A tryptophan stands out on the helical surface of this target, a putative addiction module antidote protein from Pseudomonadota. Its broad indole ring lies against two helices of a 91-residue minibinder.

The target sequence is: MKTCAKHDDWLMCQLADVEFAAEYLNAASEDEDPASYLAALRKVVEARGGMAFVAEKTNLSRETLYRTLSSRGNPTIRTLNAVLKATGLRFGVSANAS

The starting binder is: SNQENYKEKTKMIAKLAFIITKGRKKASKSKTKKAKRIYKSLEEIHGELIELAALLAEVMAAGKPDKSKPINYLFTKLNALGKWLQAVVSQ

In silico complex, binder last:
């Protein structure tokens, strides 16, 4: 039986669901601080395979992946797409509501 | 349809989860009474979010909509609180 009483533990359980992970990242992308998106992506990576697994699938060293996804990171579009694919996701865009 | 209903509730739950995560980080950096009050509000909202997520999962697993009244109540309440919380956390 899985108990996820603390918010962080509960969140990690939810992010294992690919549909939830997609919506979590979409919510983060609406934030004006790009570091928010990178923070959300790190949690998705941790929940959906871990840094080691994703580093292997993207042909990056663990250290490069950590640095690239850090709050100061600036992943290339190629790297971002590879990380999303490794976690069961892909790019999507939506028109802005106005 | 059940697919559209599930997807909409999942979107709201995920959005609130992000806002709570951001708010907890922001409140932990401040020592003001306002920050402590915000942190307490985040804990209450998180508790209700977990309850909604659990009720939704139970209905989806059982295929029985008997839980629709408490689900709709929590969804309506959390949607309103989420808009308030989004504004507070984004400052």
């Amino acid at each position: 039986m899985k108990t996820c009483a603390k918010h962080d533990d509960w969140l990690m359980c939810q992010l294992a669901d690919v549909e939830f992970a997609a919506e979590y990242l979409n919510a983060a992308s609406e934030d004006e601080d790009p570091a928010s998106y990178l923070a959300a992506l790190r949690k998705v990576v941790e929940a959906r395979g871990g840094m080691a697994f994703v580093a292997e699938k993207t042909n990056l060293s663990r250290e490069t992946l950590y640095r690239t996804l850090s709050s100061r990171g600036n992943p290339t579009i190629r790297t971002l797409n590879a990380v999303l694919k490794a976690t069961g996701l892909r790019f999507g865009v939506s028109a802005n509501a106005s | 349809s059940n697919q559209e209903n599930y997807k909409e509730k999942t979107k709201m739950i995920a959005k609130l989860a992000f806002i709570i995560t951001k708010g907890r980080k922001k409140a932990s950096k401040s020592k003001t009474k306002k920050a402590k009050r915000i942190y307490k509000s985040l804990e209450e909202i998180h508790g209700e979010l977990i309850e909604l997520a659990a009720l939704l999962a139970e209905v989806m697993a059982a295929g029985k909509p008997d839980k629709s009244k408490p689900i709709n109540y929590l969804f309506t309440k959390l949607n309103a609180l989420g808009k308030w919380l989004q504004a507070v956390v984004s400052q």

Every structure here, and the direction of every change in binding, comes from computation without experimental confirmation.

Binder helix 1 runs along the target's His7, Trp10, Phe20, Tyr24 and nearby acidic residues, while helix 2 meets His7 and Trp10. All mutations are in the binder. Each mutant is made from the template, the best design so far, and its mutations are carried forward only if it is predicted to bind better.

Binder Ala17 rests on the target's Trp10 and Tyr24, and binder Leu49, in helix 2, also touches Trp10. Does p.Ala17Asn/p.Leu49Ala improve affinity? No, predicted affinity drops sharply. Asn17 keeps both neighbours and adds the target's Leu11 and Phe20, while Ala49 loses steady contact. A polar amide among greasy side chains and less cover for the indole could each be costly.

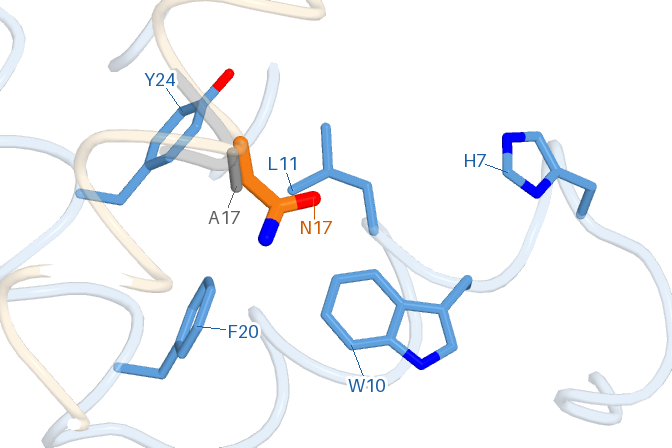
Position 17 in p.Ala17Asn beside target Trp10, Leu11, Phe20 and Tyr24, with the old side chain gray, the new one orange and target residues blue. Only one of the repeated predictions is pictured each time, with dashes for its possible hydrogen bonds; the discussion ignores those that don't recur across predictions.

In helix 1, Lys7 grazes target Glu23, Ala14 sits against target Phe20, Glu23 and Tyr24, Ile20 touches target His7, and Lys22 forms a salt bridge with target Asp31. Is p.Lys7Asn/p.Ala14Leu/p.Ile20Gln/p.Lys22Arg an upgrade? No, it is a large predicted downgrade, with no reliable placement on the target. Leucine may overfill the space at 14, though the other mutations could contribute.

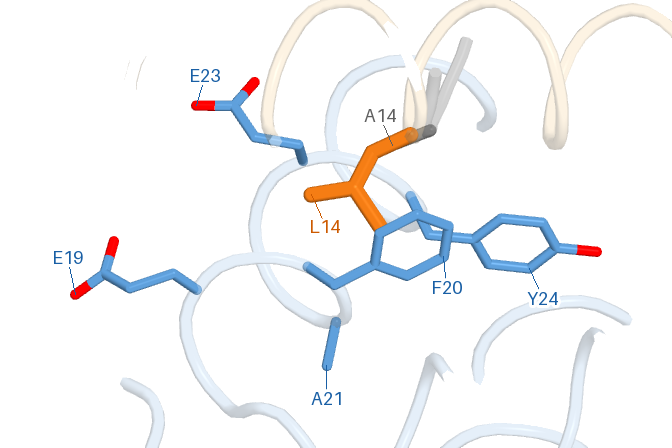
The p.Ala14Leu mutation, laid onto the template's pose, near target Phe20, Glu23 and Tyr24.

Binder Phe18 spreads over the target's Tyr24, Ala27, Ala28, Asp31 and Ser36, a turn along from binder Ala14 and its contacts with target Phe20, Glu23 and Tyr24. After p.Ala14Leu/p.Phe18Met, how well does the binder bind? Probably far less well, and the modelled arrangement becomes uncertain. Crowding at 14 is again plausible, as is the loss of a flat ring at 18.

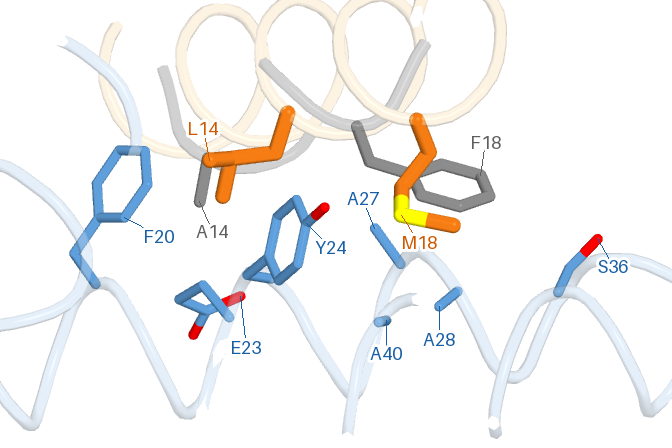
The p.Ala14Leu/p.Phe18Met pair with target Phe20, Tyr24, Ala27 and Ala28.

Binder Thr10 leans on target Phe20, and binder Ala17 on target Trp10 and Tyr24. Would p.Thr10His/p.Ala17Tyr raise affinity? No, computed affinity falls steeply, and no convincing complex emerges. Aromatic rings can pack well together, but they need room, which position 17 probably lacks.

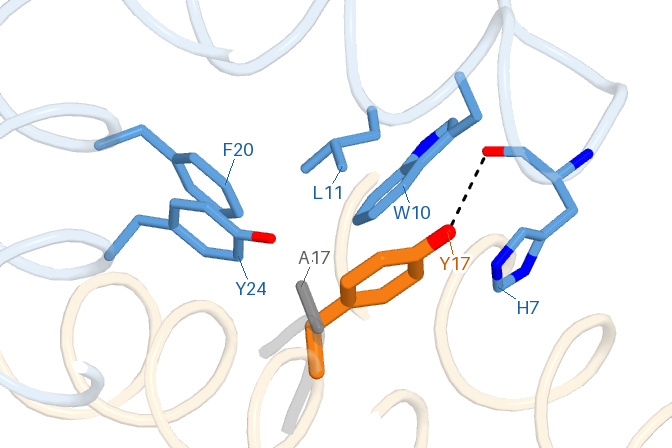
The p.Ala17Tyr mutation among target Trp10, Phe20 and Tyr24.

Binder Ile13, Ala17 and Leu49 all touch target Trp10, with Ile13 also reaching target Phe20 and Ala17 target Tyr24. Binder Lys7 brushes target Glu23. Is p.Lys7Glu/p.Ile13Gln/p.Ala17Val/p.Leu49Phe a step up from the template? No, the prediction is a long step down, without a dependable pose. Even valine may be too bulky at 17, but the tryptophan's surroundings change too much to single out a cause.

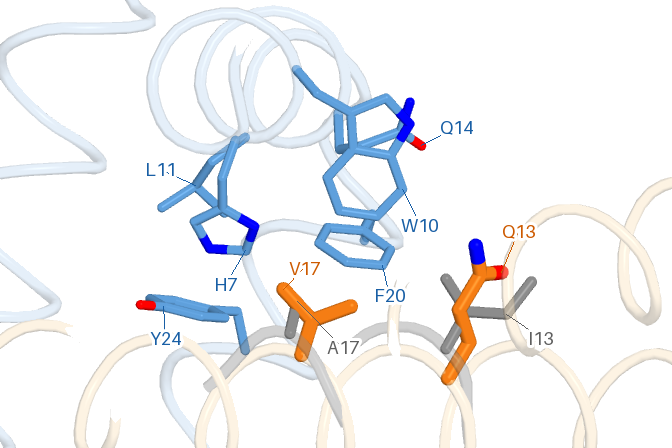
The p.Ile13Gln/p.Ala17Val pair near target Trp10, Phe20 and Tyr24.

Binder Phe18 covers the target patch from Tyr24 to Ser36, and binder Lys22 pairs with target Asp31. How does binding fare after p.Phe18Gln/p.Lys22Arg? It is expected to be much weaker. Arg22 preserves the salt bridge, whereas Gln18 holds only target Tyr24 and Ala28. The likelier cause is therefore the loss of the ring, since a narrow, polar side chain covers this patch poorly.

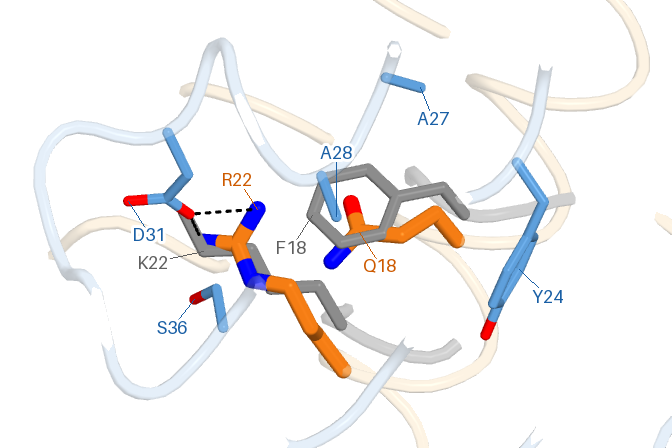
The p.Phe18Gln/p.Lys22Arg pair with target Tyr24, Ala28 and Asp31.

Binder Ala14 and Phe18 both lie on target Tyr24, and Ala14 also meets target Phe20 and Glu23. Does affinity improve with p.Ala14Asp/p.Phe18Leu? No, the predicted loss is large, and the binder finds no trustworthy position. Aspartate would bring extra bulk and a negative charge beside the target's Glu23, while leucine offers less surface than phenylalanine.

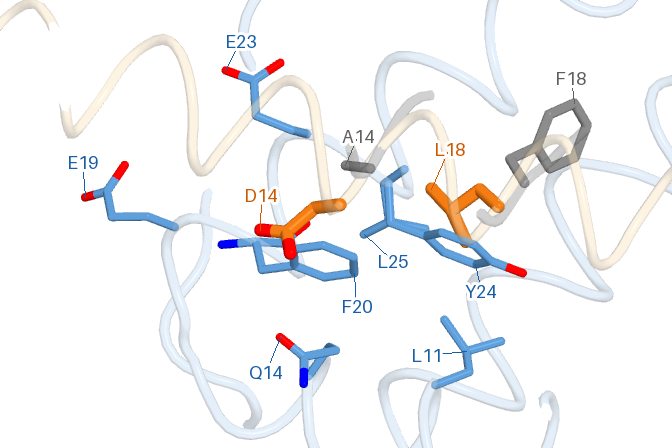
The p.Ala14Asp/p.Phe18Leu pair, laid onto the template's pose, near target Phe20, Glu23 and Tyr24.

Binder Lys15 touches target Ala27 and forms a salt bridge with target Glu30, while binder Lys7 only skims target Glu23. Is p.Lys7Glu/p.Lys15Ser an upgrade? No, it is predicted to be a sideways move, so the template stays. Glu7 makes no lasting contact, and Ser15 merely grazes target Ala27. The lost salt bridge seems dispensable, perhaps because water competes for charges at the edge of an interface.

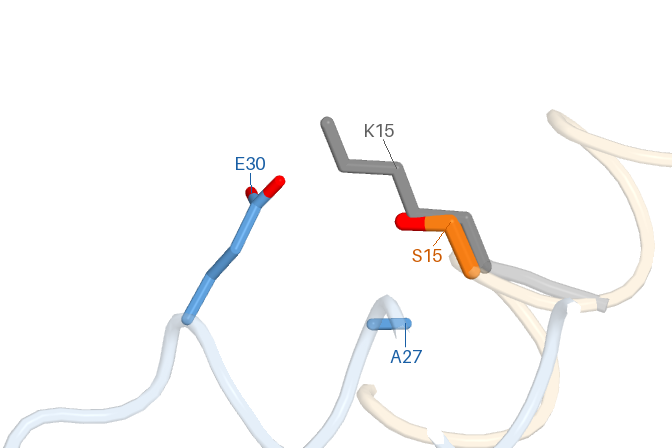
The p.Lys15Ser mutation beside target Ala27 and Glu30.

Binder Tyr6 has no stable contact, Ala14 meets target Phe20, Glu23 and Tyr24, Ile20 meets target His7, and Leu49 meets target Trp10. After p.Tyr6Lys/p.Ala14Asn/p.Ile20Asn/p.Leu49Ile, how well does the binder hold? Probably far less well, with no credible modelled complex. Asparagine is neutral, so size may be what it shares with leucine and aspartate as a problem at 14, though none is tested alone.

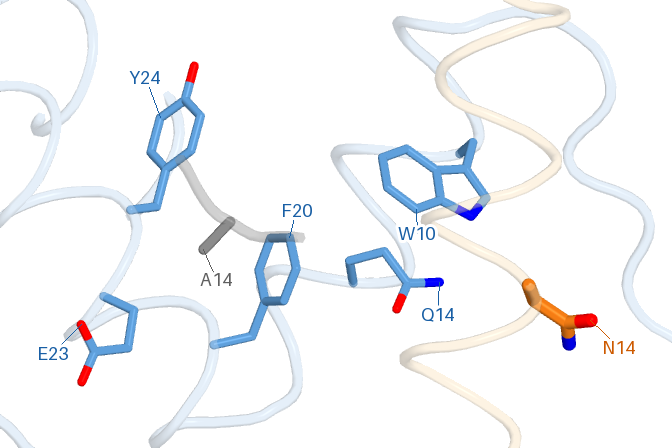
The p.Ala14Asn mutation, laid onto the template's pose, beside target Phe20, Glu23 and Tyr24.

Binder Thr21 hydrogen-bonds to target His7, which binder Arg24 also touches. Binder Ile13 contacts target Trp10 and Phe20, and binder Ile50 contacts Trp10. Does p.Ile13Leu/p.Thr21Glu/p.Arg24Ser/p.Ile50Glu improve affinity? No, predicted affinity is steady, and the template is retained. Leu13 keeps only target Phe20, Ser24 brushes target Cys4, and Glu50 still lies on Trp10. Glu21 trades the hydrogen bond for contact with target Leu11, close to the like charge of target Asp8. These positions appear tolerant, although gains and losses could be cancelling.

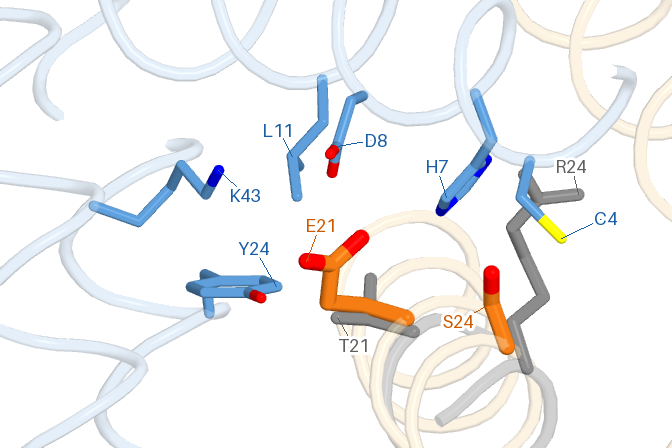
The p.Thr21Glu/p.Arg24Ser pair with target Cys4, His7, Asp8 and Leu11.

Binder Ala14 and Phe18 flank target Tyr24, while binder Ile20 touches target His7 and binder Leu49 touches target Trp10. Does p.Ala14Leu/p.Phe18Gln/p.Ile20Val/p.Leu49Phe outdo the template? No, it is a severe computed downgrade, and its placement is unresolved. It combines possible crowding at 14 with loss of the ring at 18, and either could account for the result.

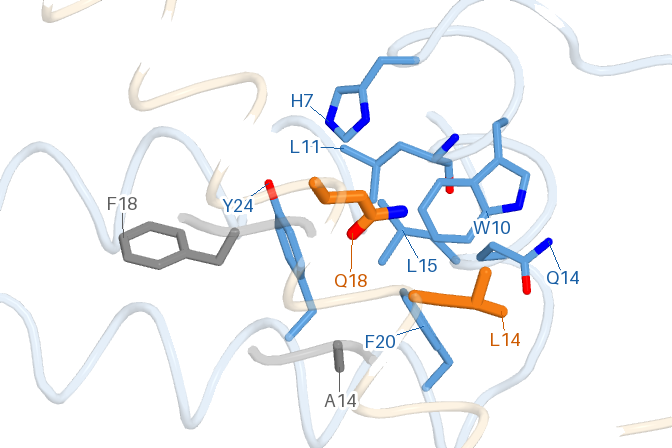
The p.Ala14Leu/p.Phe18Gln pair, laid onto the template's pose, with target Trp10, Phe20 and Tyr24.

Binder Phe18 spans the patch beside target Tyr24, binder Ile20 and Thr21 engage target His7, and binder Ile50 touches target Trp10. What becomes of binding after p.Phe18Leu/p.Ile20Leu/p.Thr21Ile/p.Ile50Met? It is probably weaker. Leu18 keeps target Tyr24, Ala27 and Ala28 but misses Asp31 and Ser36. Leu20 loses steady contact, Ile21 only skims target Leu11 and Tyr24, and Met50 stays on Trp10. Being hydrophobic seems insufficient at 18, though the other changes may share the cost.

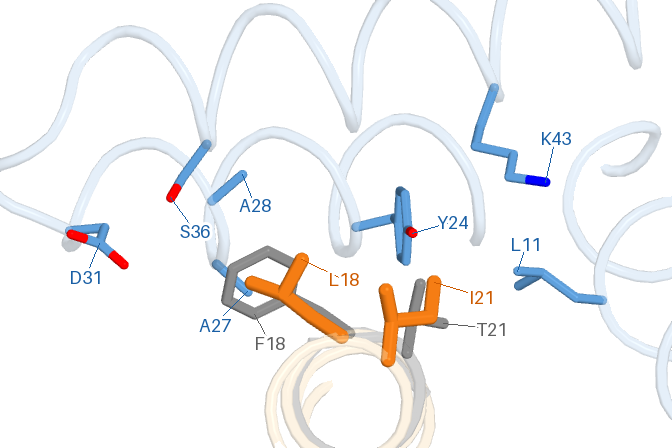
The p.Phe18Leu/p.Thr21Ile pair with target Leu11, Tyr24, Ala27 and Ala28.

Binder Leu49 and Ile50 lie against target Trp10, binder Lys7 grazes target Glu23, and binder Phe18 reaches from target Tyr24 to Ser36. Can p.Lys7Met/p.Phe18Ile/p.Leu49Met/p.Ile50Leu increase affinity? No, modelled affinity drops. Met7, Met49 and Leu50 keep their predecessors' contacts, and binder Lys22 gains a hydrogen bond to target Ser36. Ile18, however, touches only target Tyr24 and Ala28, which again points to reduced coverage at 18.

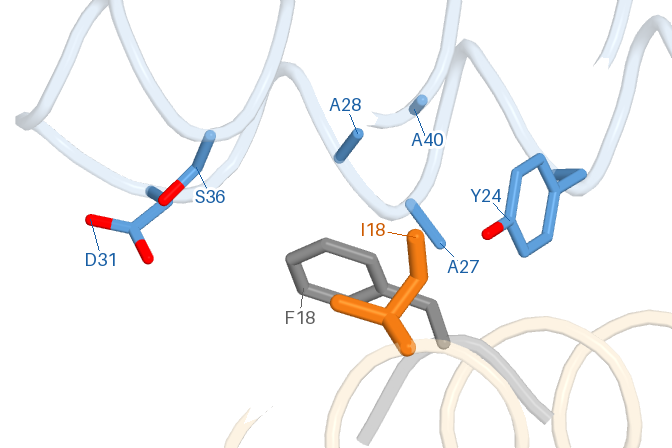
The p.Phe18Ile mutation facing target Tyr24, Ala27, Ala28 and Ser36.

Binder Thr21 makes a hydrogen bond with target His7, and binder Trp84, in helix 3, has no regular contact with the target. Is p.Thr21Met/p.Trp84Arg an upgrade? Yes, a large predicted upgrade, and this mutant becomes the template. Met21 settles on target Leu11, and binder Lys22 rests more closely on target Asp31. Meanwhile binder Ile20 and Arg24 leave target His7, and binder His46 loses its hydrogen bond to it. Methionine suits a leucine neighbour, but Arg84, still off the interface, might help through the binder's fold or charge. The contacts alone do not explain so large a gain.

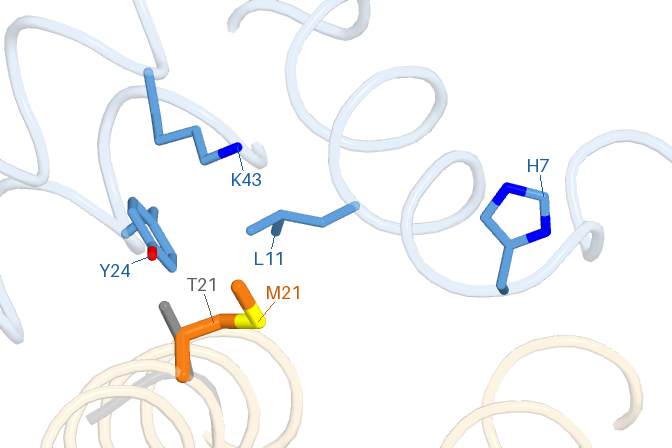
The p.Thr21Met mutation near target His7, Leu11, Tyr24 and Lys43.

In the new template, binder Ala14 still meets target Phe20, Glu23 and Tyr24, and binder Phe18 covers the adjoining patch. After p.Ala14Lys/p.Phe18Ala, how well does the binder bind? Probably much less well, and no firm pose is predicted. Lysine could in principle pair with target Glu23, but it likely needs more room than 14 allows, while alanine would leave the patch at 18 largely bare.

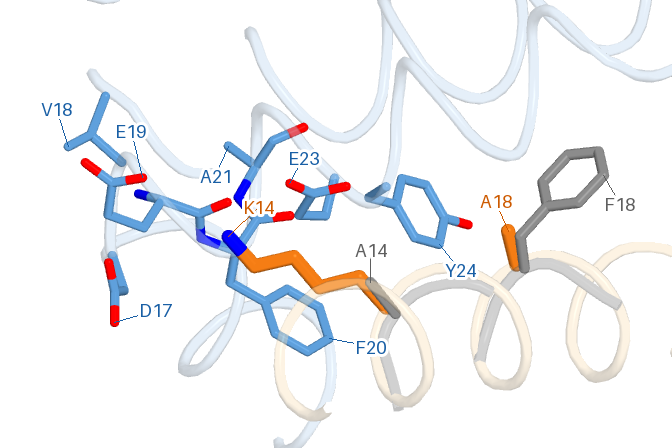
The p.Ala14Lys/p.Phe18Ala pair, laid onto the template's pose, near target Phe20, Glu23 and Tyr24.

Binder Thr10 touches target Phe20. In helix 2, Leu49 and Ile50 touch target Trp10, and Ala54 touches target Lys2. Does p.Thr10Val/p.Leu49Val/p.Ile50Leu/p.Ala54Pro improve affinity? No, predicted affinity falls a long way. Val10, Val49 and Leu50 keep their partners, and Leu50 adds target Lys6, but Pro54 has no steady contact and binder His46 slips off Trp10. Proline cannot donate a backbone hydrogen bond, so it may distort helix 2.

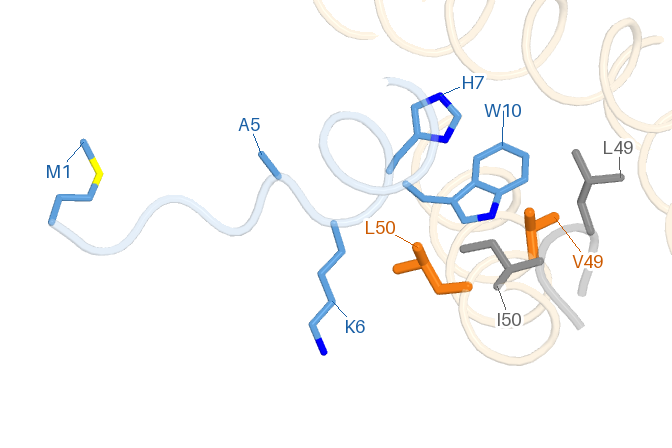
The p.Leu49Val/p.Ile50Leu pair with target Lys6, His7 and Trp10.

Binder Met21 lies on target Leu11, binder His46 touches target Trp10, binder Ala53 barely reaches it, and binder Lys69 in helix 3 makes no consistent contact. Is p.Met21Thr/p.His46Ser/p.Ala53Ser/p.Lys69Glu an upgrade? Yes, it is a predicted upgrade and becomes the template. Thr21 regains its hydrogen bond to target His7 while touching target Leu11 and Lys43. Ser46 also hydrogen-bonds to His7, Ser53 rests on Trp10, and Glu69 stays off the interface. Binder Ile20 and Arg24 return to His7. Small hydroxyl side chains may fit better around the histidine, but no mutation is isolated. Methionine is evidently not required at 21, which raises the possibility that Arg84 contributed to the earlier gain.

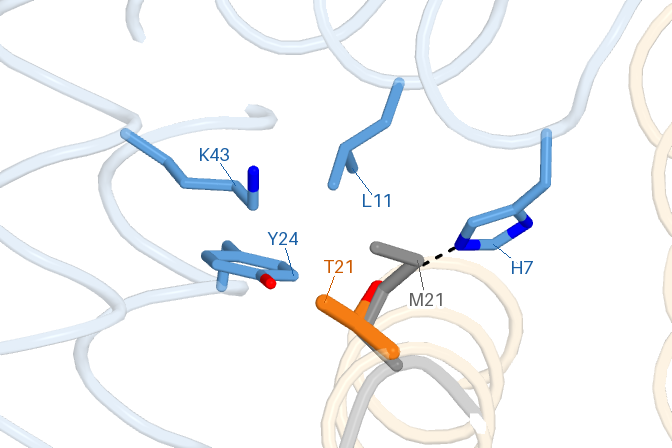
The p.Met21Thr mutation with target His7, Leu11, Tyr24 and Lys43.

This last mutant is the best overall, with a confidently modelled interface and far better predicted binding than the start. Because position 21 reverts, its net changes are p.His46Ser/p.Ala53Ser/p.Lys69Glu/p.Trp84Arg.

Its sequence is: SNQENYKEKTKMIAKLAFIITKGRKKASKSKTKKAKRIYKSLEEISGELIELSALLAEVMAAGKPDKSEPINYLFTKLNALGKRLQAVVSQ

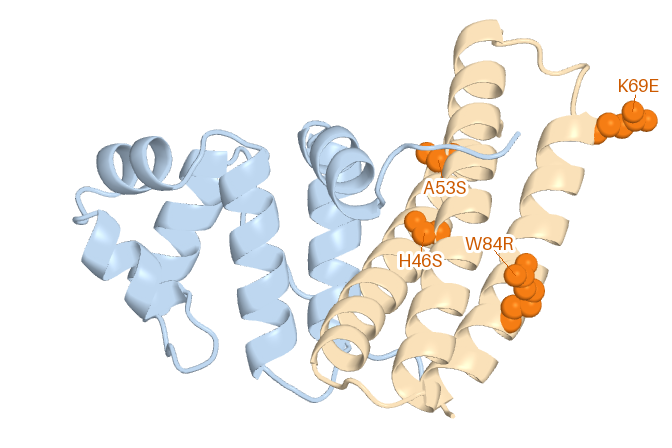
The final complex, with the target pale blue, the binder pale orange and side chains that differ from the start as orange spheres.

For this target, the predictions favor a helix with alanines at binder positions 14 and 17, close against the target's Trp10, Phe20 and Tyr24, and a broad phenylalanine at 18 covering the target's Tyr24, Ala27 and Ala28. Every mutant that alters one of these positions is predicted to bind less well, although each carries other mutations too.

Around that core, the favored design surrounds target Trp10 with binder Ile13, Leu49, Ile50 and Ser53, and offers target His7 the hydroxyls of binder Thr21 and Ser46. Binder Lys22 and Arg24 form salt bridges with target Asp31 and Asp8, though the charges at binder positions 7, 15 and 24 appear negotiable. Binder Arg84 and Glu69 accompany the predicted gains without steady target contact, so their roles remain uncertain. The predictions argue against larger side chains at 14 or 17, replacing the ring at 18 and, more tentatively, shortening Leu49 or putting proline into helix 2.